# Fitting a nanobody to the helices of a Mortierella HPt domain

The surface this nanobody covers is helical, with greasy side chains lying among positive and negative charges. It belongs to an HPt domain-containing protein from an unclassified Mortierella. All structures and effects on binding described here come from computational prediction, with no laboratory measurement behind them.

Target sequence: MDDEDEFSKNLVHNYFEQAQSAFDDMDAAMSSSDLAALSRLGHFLKGSSAQLGVLKVKASCEKLQYYGQGKDAQGQHSHISNEEAEKQIRILLVQMRREYDEAESYLRDFYREESPLSQE

Starting nanobody: QVQLQESGGGLVQAGGSLRLSCAASERIPRIKNIGWFRQAPGREREFLAQINRKDGKTYYAESVKDRTTISRDNAKNTVYLEMNNLNADDTGIYFCAASYTDWTTEPELYAYWGQGTQVTVSS

Backbone model:
């Protein structure tokens, strides 16, 4: 295994840890209706996803960032209520988790890594 | 790819019981709940029951809780729905679904869906 292969595997492992922590923090922010935290978490995971070319998760994180700022999915001001923003974010998180799990499965197969146990 | 598959549907006599199974093609990481819904023709999808994958805690729609049991076999990645004392209003397509969130009855918050299995209650 050369140094570039080991570097790439470490980046992917760091991404898995960062994503799991981000999703946990998103759940906590939803519980406290903290839209600003959700926007910051979207921005963070967007950057991590872009680094690895995980484009569907990146796109969903961008929408999360916008909704958390009171914008529409395209980043334009929409004057939506906090309640409506929370509703859209709840739906978006379902899509984002599906997209992430698909990407994790692909990346684990590519680097021959085991999937995390479902009891997490 | 994760797939949910329902089985056990078919024709049932009024007053009878149904027992449906929902099997997952593989373990679904981070899924917290498996639920059952049904849909009669021309009607909205109706929540019936859900079960938490880790602790087995259940929740039932008030309309069916007195005759419905949801249960699980984690070793087989399978969830079961039993419903007794069926009547014509129980006719419909029954779906299992999986959610990443805690308790919810909203179909939009379920990430994975089975194809559905038809249950028809004869009078």
């Amino acid at each position: 295994m050369d140094d570039e292969d080991e570097f790439s595997k470490n980046l992917v492992h760091n991404y898995f840890e960062q994503a799991q922590s981000a999703f946990d923090d998103m759940d906590a922010a939803m519980s406290s209706s903290d839209l600003a935290a959700l926007s910051r978490l979207g921005h963070f995971l967007k950057g991590s996803s872009a680094q690895l070319g995980v484009l569907k998760v990146k796109a969903s994180c961008e929408k999360l960032q916008y909704y958390g700022q009171g914008k529409d999915a395209q980043g334009q001001h929409s004057h939506i209520s906090n309640e409506e923003a929370e509703k859209q974010i709840r739906i978006l998180l379902v899509q984002m988790r599906r997209e992430y799990d698909e990407a994790e499965s692909y990346l684990r197969d590519f680097y021959r890594e085991e999937s995390p146990l479902s009891q997490e | 790819q994760v797939q949910l598959q329902e089985s056990g549907g078919g024709l049932v006599q009024a007053g009878g019981s149904l027992r449906l199974s929902c099997a997952a093609s593989e373990r679904i990481p981070r899924i917290k709940n498996i639920g059952w819904f049904r849909q009669a023709p021309g009607r909205e999808r109706e929540f019936l029951a859900q079960i938490n994958r880790k602790d087995g805690k259940t929740y039932y729609a008030e309309s069916v809780k007195d005759r419905t049991t949801i249960s699980r076999d984690n070793a087989k990645n399978t969830v079961y729905l039993e419903m007794n004392n069926l009547n014509a209003d129980d006719t419909g397509i029954y779906f299992c679904a999986a959610s990443y969130t805690d308790w919810t009855t909203e179909p939009e918050l379920y990430a994975y869906w089975g194809q559905g299995t038809q249950v028809t209650v004869s009078s």

Numbering is sequential along each chain, not by an antibody scheme. Substitutions are always in the binder, and each step is made on, and compared with, the best design so far.

## Step 1: p.Arg27Ser, p.Ile28Leu and p.Tyr100Leu

What happens when two CDR1 residues change along with a CDR3 tyrosine? Binder Arg27 and Ile28 have no steady contacts. Binder Tyr100 rests against target Arg97, Arg98 and Asp101, hydrogen-bonding to the last.

Result: The combination is predicted to be deleterious and is dropped. No reliable binding arrangement emerges. Leucine lacks tyrosine's ring and hydroxyl, a plausible cause, though the other substitutions may contribute.

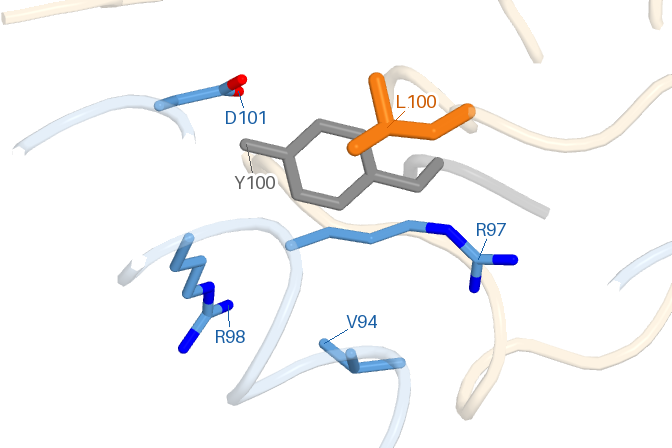
Binder p.Tyr100Leu, with the old side chain gray, the new one orange, and target Val94, Arg97, Arg98 and Asp101 blue. The close-ups each come from a single predicted structure, whose polar contacts are dashed; the description keeps to bonds found in a majority of the models.

## Step 2: p.Thr101Lys

How does a positive charge fare at this CDR3 position? Binder Thr101 has no steady partner on the target.

Result: Lysine is predicted to be beneficial and is carried forward. It makes no steady contact in this model either, so direct interactions do not explain the gain.

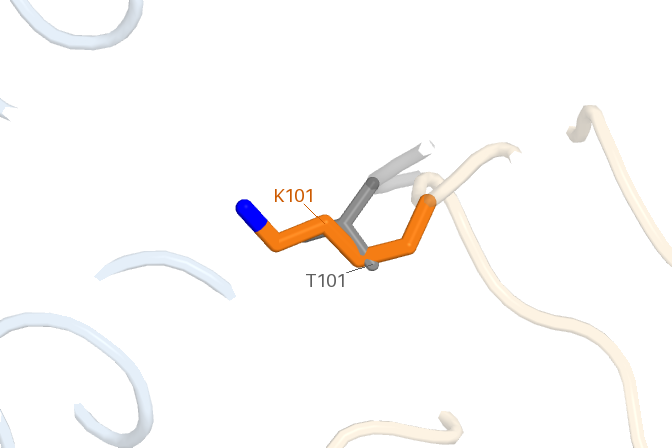
Binder p.Thr101Lys, with no target residue close enough to draw.

## Step 3: p.Arg30Ala and p.Tyr100Leu

Can smaller, nonpolar side chains serve here? In CDR1, binder Arg30 hydrogen-bonds to target Gln20 and forms salt bridges with Asp101 and Glu104. Binder Tyr100 now leans on target Arg97 and hydrogen-bonds to Asp101.

Result: The pair comes out far behind in the prediction and is discarded. The binder's placement becomes uncertain, perhaps because neither replacement can bond to the target's acidic side chains.

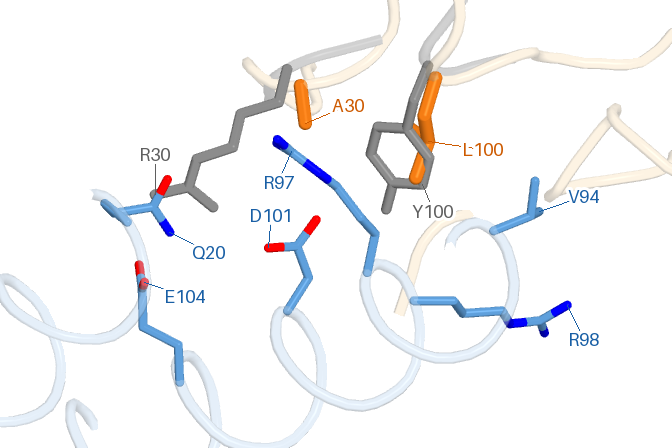
Binder p.Arg30Ala and p.Tyr100Leu, laid onto the earlier pose, with target Gln20, Arg97, Asp101 and Glu104.

## Step 4: p.Tyr100Ile and p.Leu109Pro

How do isoleucine and proline suit CDR3? Binder Tyr100 meets target Arg97 and Asp101, while binder Leu109 nestles against target Arg90, Ile91 and Val94.

Result: The prediction is strongly deleterious, and neither is kept. No convincing complex forms. Isoleucine offers no hydrogen bond, and proline may bend the loop while covering less hydrophobic surface.

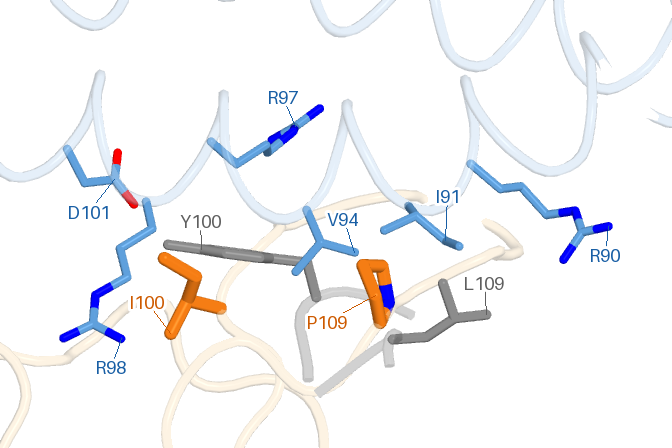
Binder p.Tyr100Ile and p.Leu109Pro on the earlier pose, with target Arg90, Ile91, Val94, Arg97 and Asp101.

## Step 5: p.Pro29Ile, p.Arg30Gln and p.Tyr100Thr

What do these neutral replacements do around target Asp101? Binder Pro29 grazes it, Arg30 pairs with its charge, and Tyr100 hydrogen-bonds to it.

Result: This set is expected to hurt badly and is left behind. The model cannot place the binder with confidence. Glutamine lacks arginine's charge and threonine lacks tyrosine's reach, and either loss could matter.

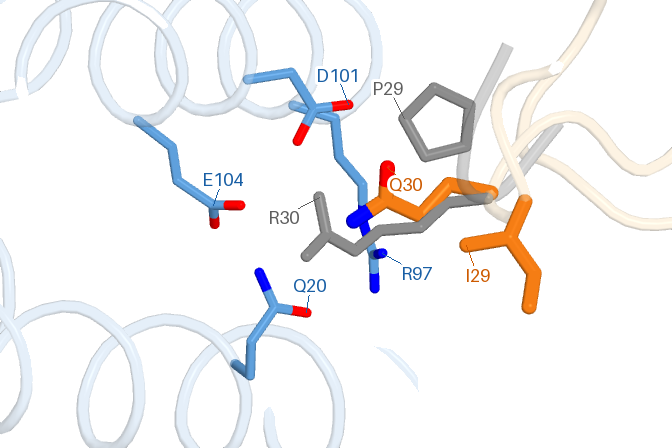
Binder p.Arg30Gln and p.Pro29Ile on the earlier pose, with target Gln20, Arg97, Asp101 and Glu104.

## Step 6: p.Arg30Asn, p.Tyr100Ser and p.Tyr110Lys

What about short polar residues, plus a lysine in CDR3? Binder Arg30 and Tyr100 both bond to target Asp101, and binder Tyr110 brushes target Val94.

Result: The trio is predicted to be very harmful and is dropped. Docking is unresolved. Asparagine and serine are probably too short to reproduce the old bonds, and the lysine's role cannot be separated out.

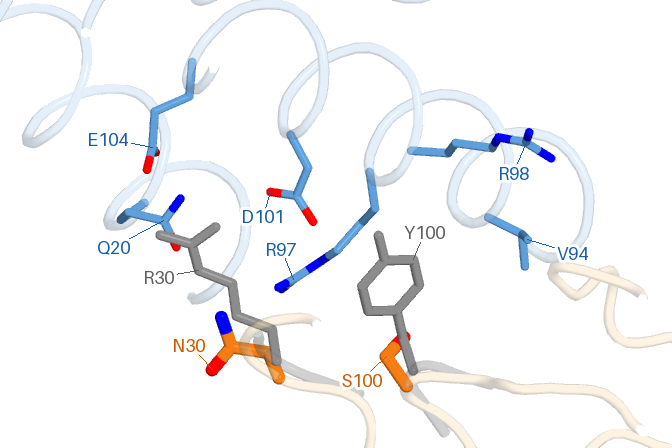
Binder p.Arg30Asn and p.Tyr100Ser on the earlier pose, with target Gln20, Arg97, Asp101 and Glu104.

## Step 7: p.Glu106Tyr and p.Tyr112Asp

Can CDR3 trade the places of an acid and an aromatic ring? Binder Glu106 has no steady contact, while binder Tyr112 lies against target Arg98.

Result: The swap falls far behind in the prediction and is not kept. It yields no dependable pose. Aspartate could in principle attract target Arg98, but it gives up the ring's broad contact surface.

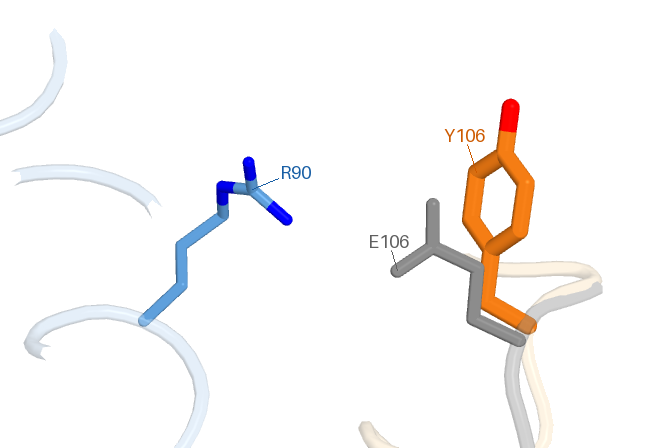
Binder p.Glu106Tyr on the earlier pose, with target Arg90.

## Step 8: p.Tyr112Glu

What does a longer acid do on its own? It replaces binder Tyr112, the ring beside target Arg98.

Result: Glutamate is predicted to be strongly deleterious and is discarded. The complex is again poorly defined, this time through a single substitution. Together with the aspartate variant, this suggests that target Arg98 prefers a flat ring here to an opposite charge. Nearby target Asp101 may also repel an acid.

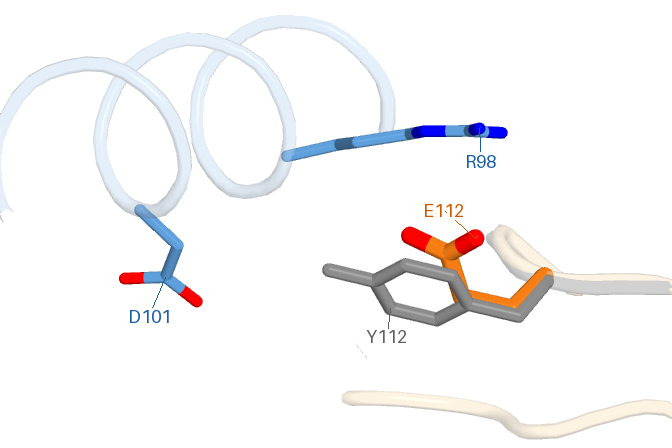
Binder p.Tyr112Glu on the earlier pose, with target Arg98 and Asp101.

## Step 9: p.Leu109Trp

How does a larger hydrophobic residue fit? Binder Leu109 sits against target Arg90, Ile91 and Val94.

Result: Tryptophan is expected to hurt severely, so leucine stays. No trustworthy arrangement is found. Considering the proline variant too, this patch seems to need a particular shape as well as greasiness, and the rigid double ring may be too bulky.

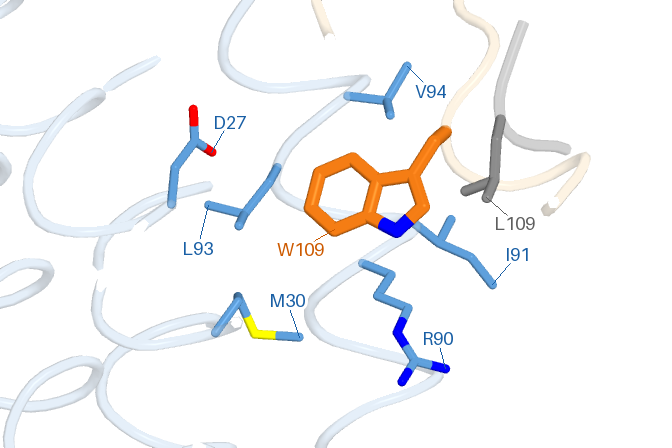
Binder p.Leu109Trp, with target residues including Arg90, Ile91 and Val94.

## Step 10: p.Arg30Thr, p.Leu109Phe and p.Tyr112Glu

What follows from changes spread across the interface? Binder Arg30 engages target Gln20, Asp101 and Glu104. Binder Leu109 covers the patch around target Ile91, and binder Tyr112 meets target Arg98.

Result: The set is predicted to be highly harmful and is dropped. The binder has no settled position. Since p.Tyr112Glu alone has a similar modelled effect, little can be concluded about threonine or phenylalanine.

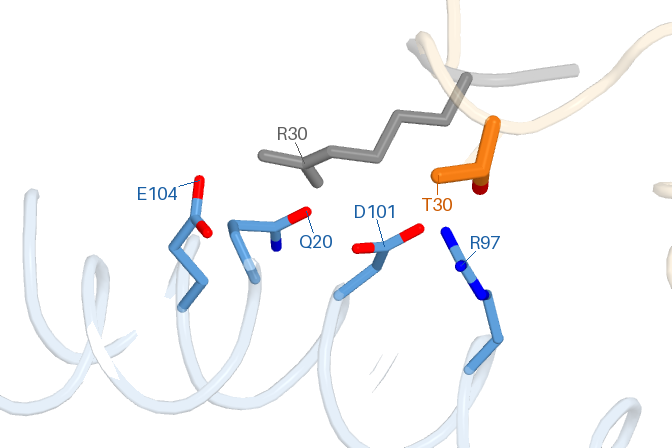
Binder p.Arg30Thr on the earlier pose, with target Gln20, Arg97, Asp101 and Glu104.

## Step 11: p.Asn52Ser and p.Thr104Val

What do modest changes in CDR2 and CDR3 bring? Neither binder Asn52 nor Thr104 steadily touches the target.

Result: The pair is predicted to be helpful and joins Lys101 in the best design so far. Neither new residue makes a steady contact, but binder Tyr100 regains its packing against target Asp101. A subtle shift in the loops may be responsible, and neither substitution can take the credit alone.

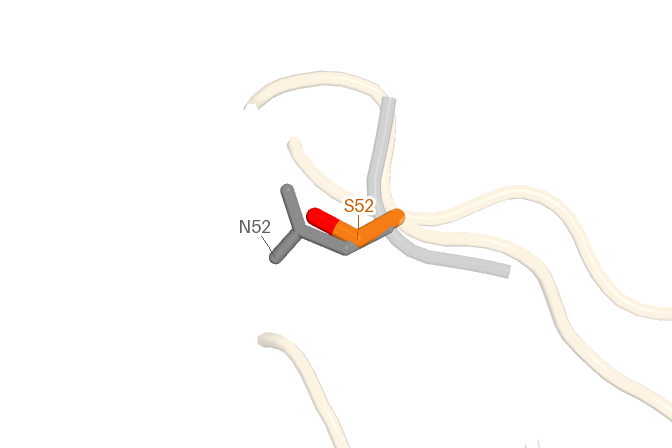
Binder p.Asn52Ser, with no target residue near enough to show.

## Step 12: p.Arg27Gly, p.Arg30Asn and p.Tyr100Met

How does the binder respond to less positive charge and a flexible methionine? Binder Arg27 now hydrogen-bonds to target Ser105. Binder Arg30 pairs with target Asp101 and Glu104 but lies near the like-charged Arg97. Binder Tyr100 presses against target Arg97, Arg98 and Asp101, hydrogen-bonding to Asp101 and the Arg97 backbone.

Result: The variant comes out far behind in the prediction and is abandoned. Its pose is unreliable. Any relief from charge repulsion is probably outweighed by the lost salt bridges and hydrogen bonds.

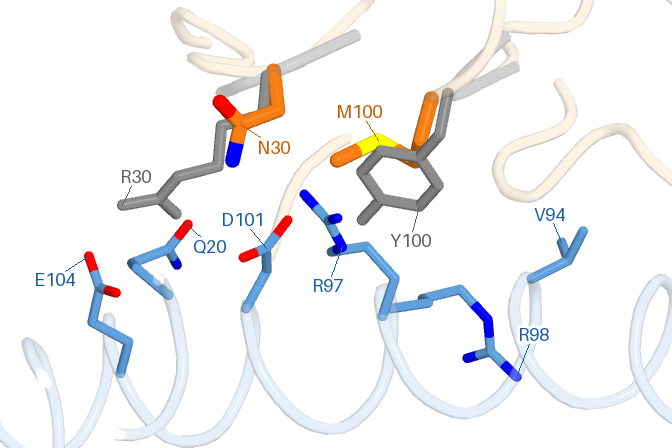
Binder p.Tyr100Met and p.Arg30Asn on the earlier pose, with target Arg97, Arg98, Asp101 and Glu104.

## Step 13: p.Pro29Ser, p.Ser99Ala and p.Tyr110Trp

What happens when residues next to the binder's contact points change? Binder Pro29 now rests on target Asp101, binder Ser99 has no steady partner, and binder Tyr110 skims target Val94.

Result: The combination is predicted to be beneficial, and all of it is carried forward. Binder Ser29 and Ala99 make no steady contacts, and Trp110 only skims target Val94. These contacts do not explain the gain, though the substitutions might help position neighboring residues.

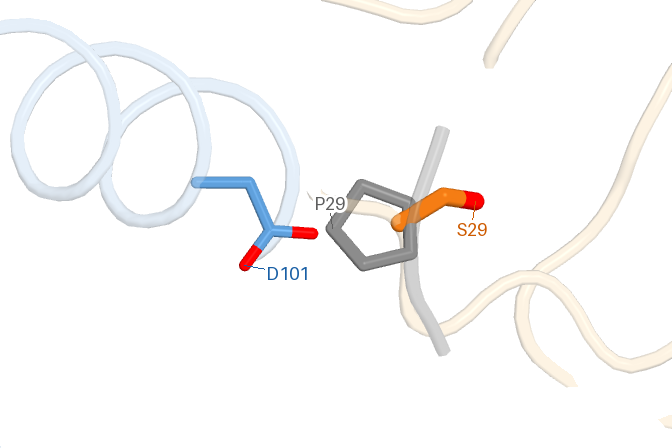
Binder p.Pro29Ser, with target Asp101.

## Step 14: p.Tyr100Glu and p.Ala111Gln

How do an acid and an amide fare near target Arg98? Binder Tyr100 keeps its packing and hydrogen bonds, now also bonding to the Arg98 backbone. Binder Ala111 hydrogen-bonds to target Arg98 through its own backbone.

Result: The pair is expected to hurt greatly and is not kept. No clear binding mode emerges. Glutamate loses the ring and may repel target Asp101, while glutamine could crowd the backbone contact.

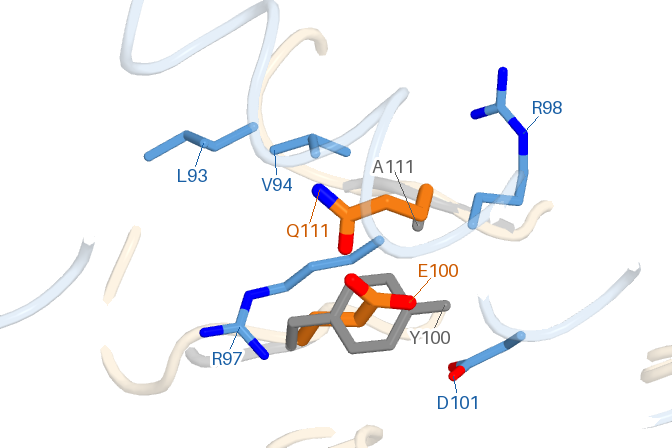
Binder p.Tyr100Glu and p.Ala111Gln on the earlier pose, with target Val94, Arg97, Arg98 and Asp101.

## Step 15: p.Tyr100Leu and p.Glu108His

How does leucine behave alongside a histidine elsewhere in CDR3? Binder Tyr100 spans target Arg97, Arg98 and Asp101, and binder Glu108 leans against target Ile91.

Result: These substitutions are predicted to be strongly deleterious and are dropped. The model settles on no firm placement. Losing tyrosine's hydrogen bonding is a likely cause, leaving histidine's own effect unknown.

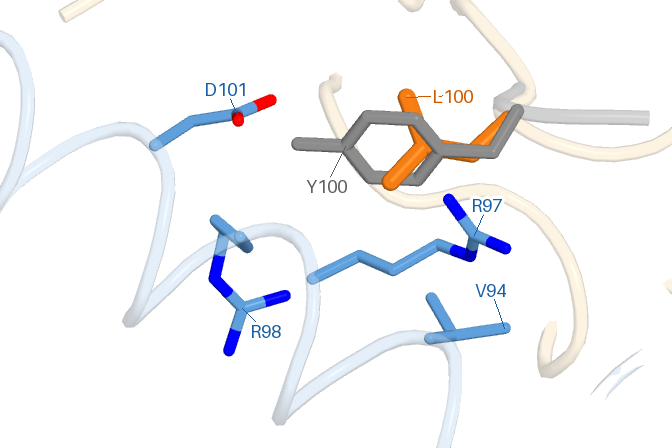
Binder p.Tyr100Leu on the earlier pose, with target Val94, Arg97, Arg98 and Asp101.

## Step 16: p.Tyr100Leu and p.Glu108Trp

And if tryptophan accompanies the leucine? Binder Glu108 touches the hydrophobic target Ile91, while binder Tyr100 bonds along the neighboring helix turns.

Result: This pair also trails by a wide margin in the prediction and is discarded. The interface is undefined. Tryptophan might suit an isoleucine partner, but any advantage could be masked by the missing tyrosine.

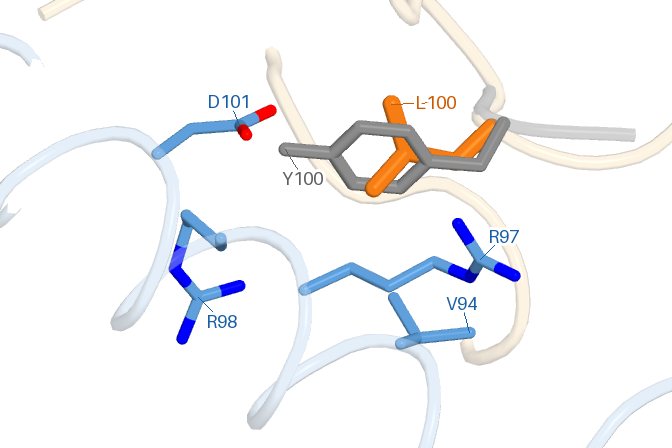
Binder p.Tyr100Leu on the earlier pose, beside target Val94, Arg97, Arg98 and Asp101.

## Step 17: p.Tyr100Gln, p.Lys101Ala and p.Glu108Gln

What do glutamines and an alanine make of CDR3? Binder Tyr100 and Glu108 hold the same contacts, and binder Lys101 by now forms a salt bridge with target Asp27.

Result: The set is predicted to be very harmful and is rejected. No credible pose results. Glutamine can hydrogen-bond but has no ring, and alanine cannot maintain the salt bridge, so several losses may add up.

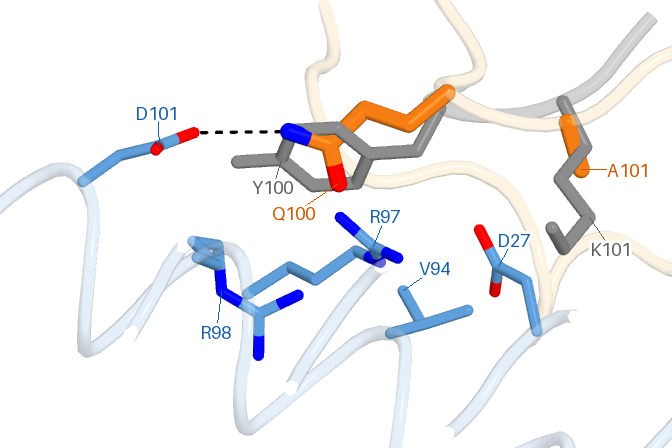
Binder p.Tyr100Gln and p.Lys101Ala, with target Asp27, Arg97, Arg98 and Asp101.

## The overall best design

The design from step 13 is the best overall, carrying p.Pro29Ser, p.Asn52Ser, p.Ser99Ala, p.Thr101Lys, p.Thr104Val and p.Tyr110Trp. It comes out far ahead of the start in the prediction, although its modelled interface is only moderately confident.

Final nanobody: QVQLQESGGGLVQAGGSLRLSCAASERISRIKNIGWFRQAPGREREFLAQISRKDGKTYYAESVKDRTTISRDNAKNTVYLEMNNLNADDTGIYFCAAAYKDWVTEPELWAYWGQGTQVTVSS

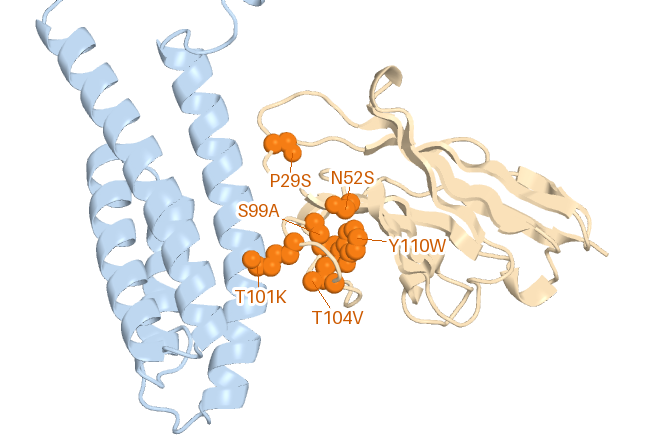
The final complex, with the target pale blue, the binder pale orange, and side chains that differ from the start as orange spheres.

## What this target wants

The predictions favor a tyrosine at binder position 100, where a ring can lie against target Arg97, Arg98 and Asp101 while a hydroxyl supplies hydrogen bonding. They also favor positive side chains facing the target's acids: binder Arg30 with Asp101 and Glu104, Lys101 with Asp27, and Arg27 with Asp109 and the polar Ser105. Every variant lacking binder Tyr100 or Arg30 falls behind, though neither residue is ever changed alone.

Single substitutions support leucine at binder position 109, against target Arg90 and Ile91, and tyrosine at 112, against target Arg98. Completing the modelled interface, binder Ala111 bonds to target Arg98 through its backbone, binder Glu108 rests on target Ile91, and binder Ile28 meets target Ser105.

The predictions argue against an acid at binder position 112, tryptophan at 109, and combinations that remove Tyr100 or Arg30. They favor keeping those side chains and varying positions that have little or no direct contact, which is where the gains arise.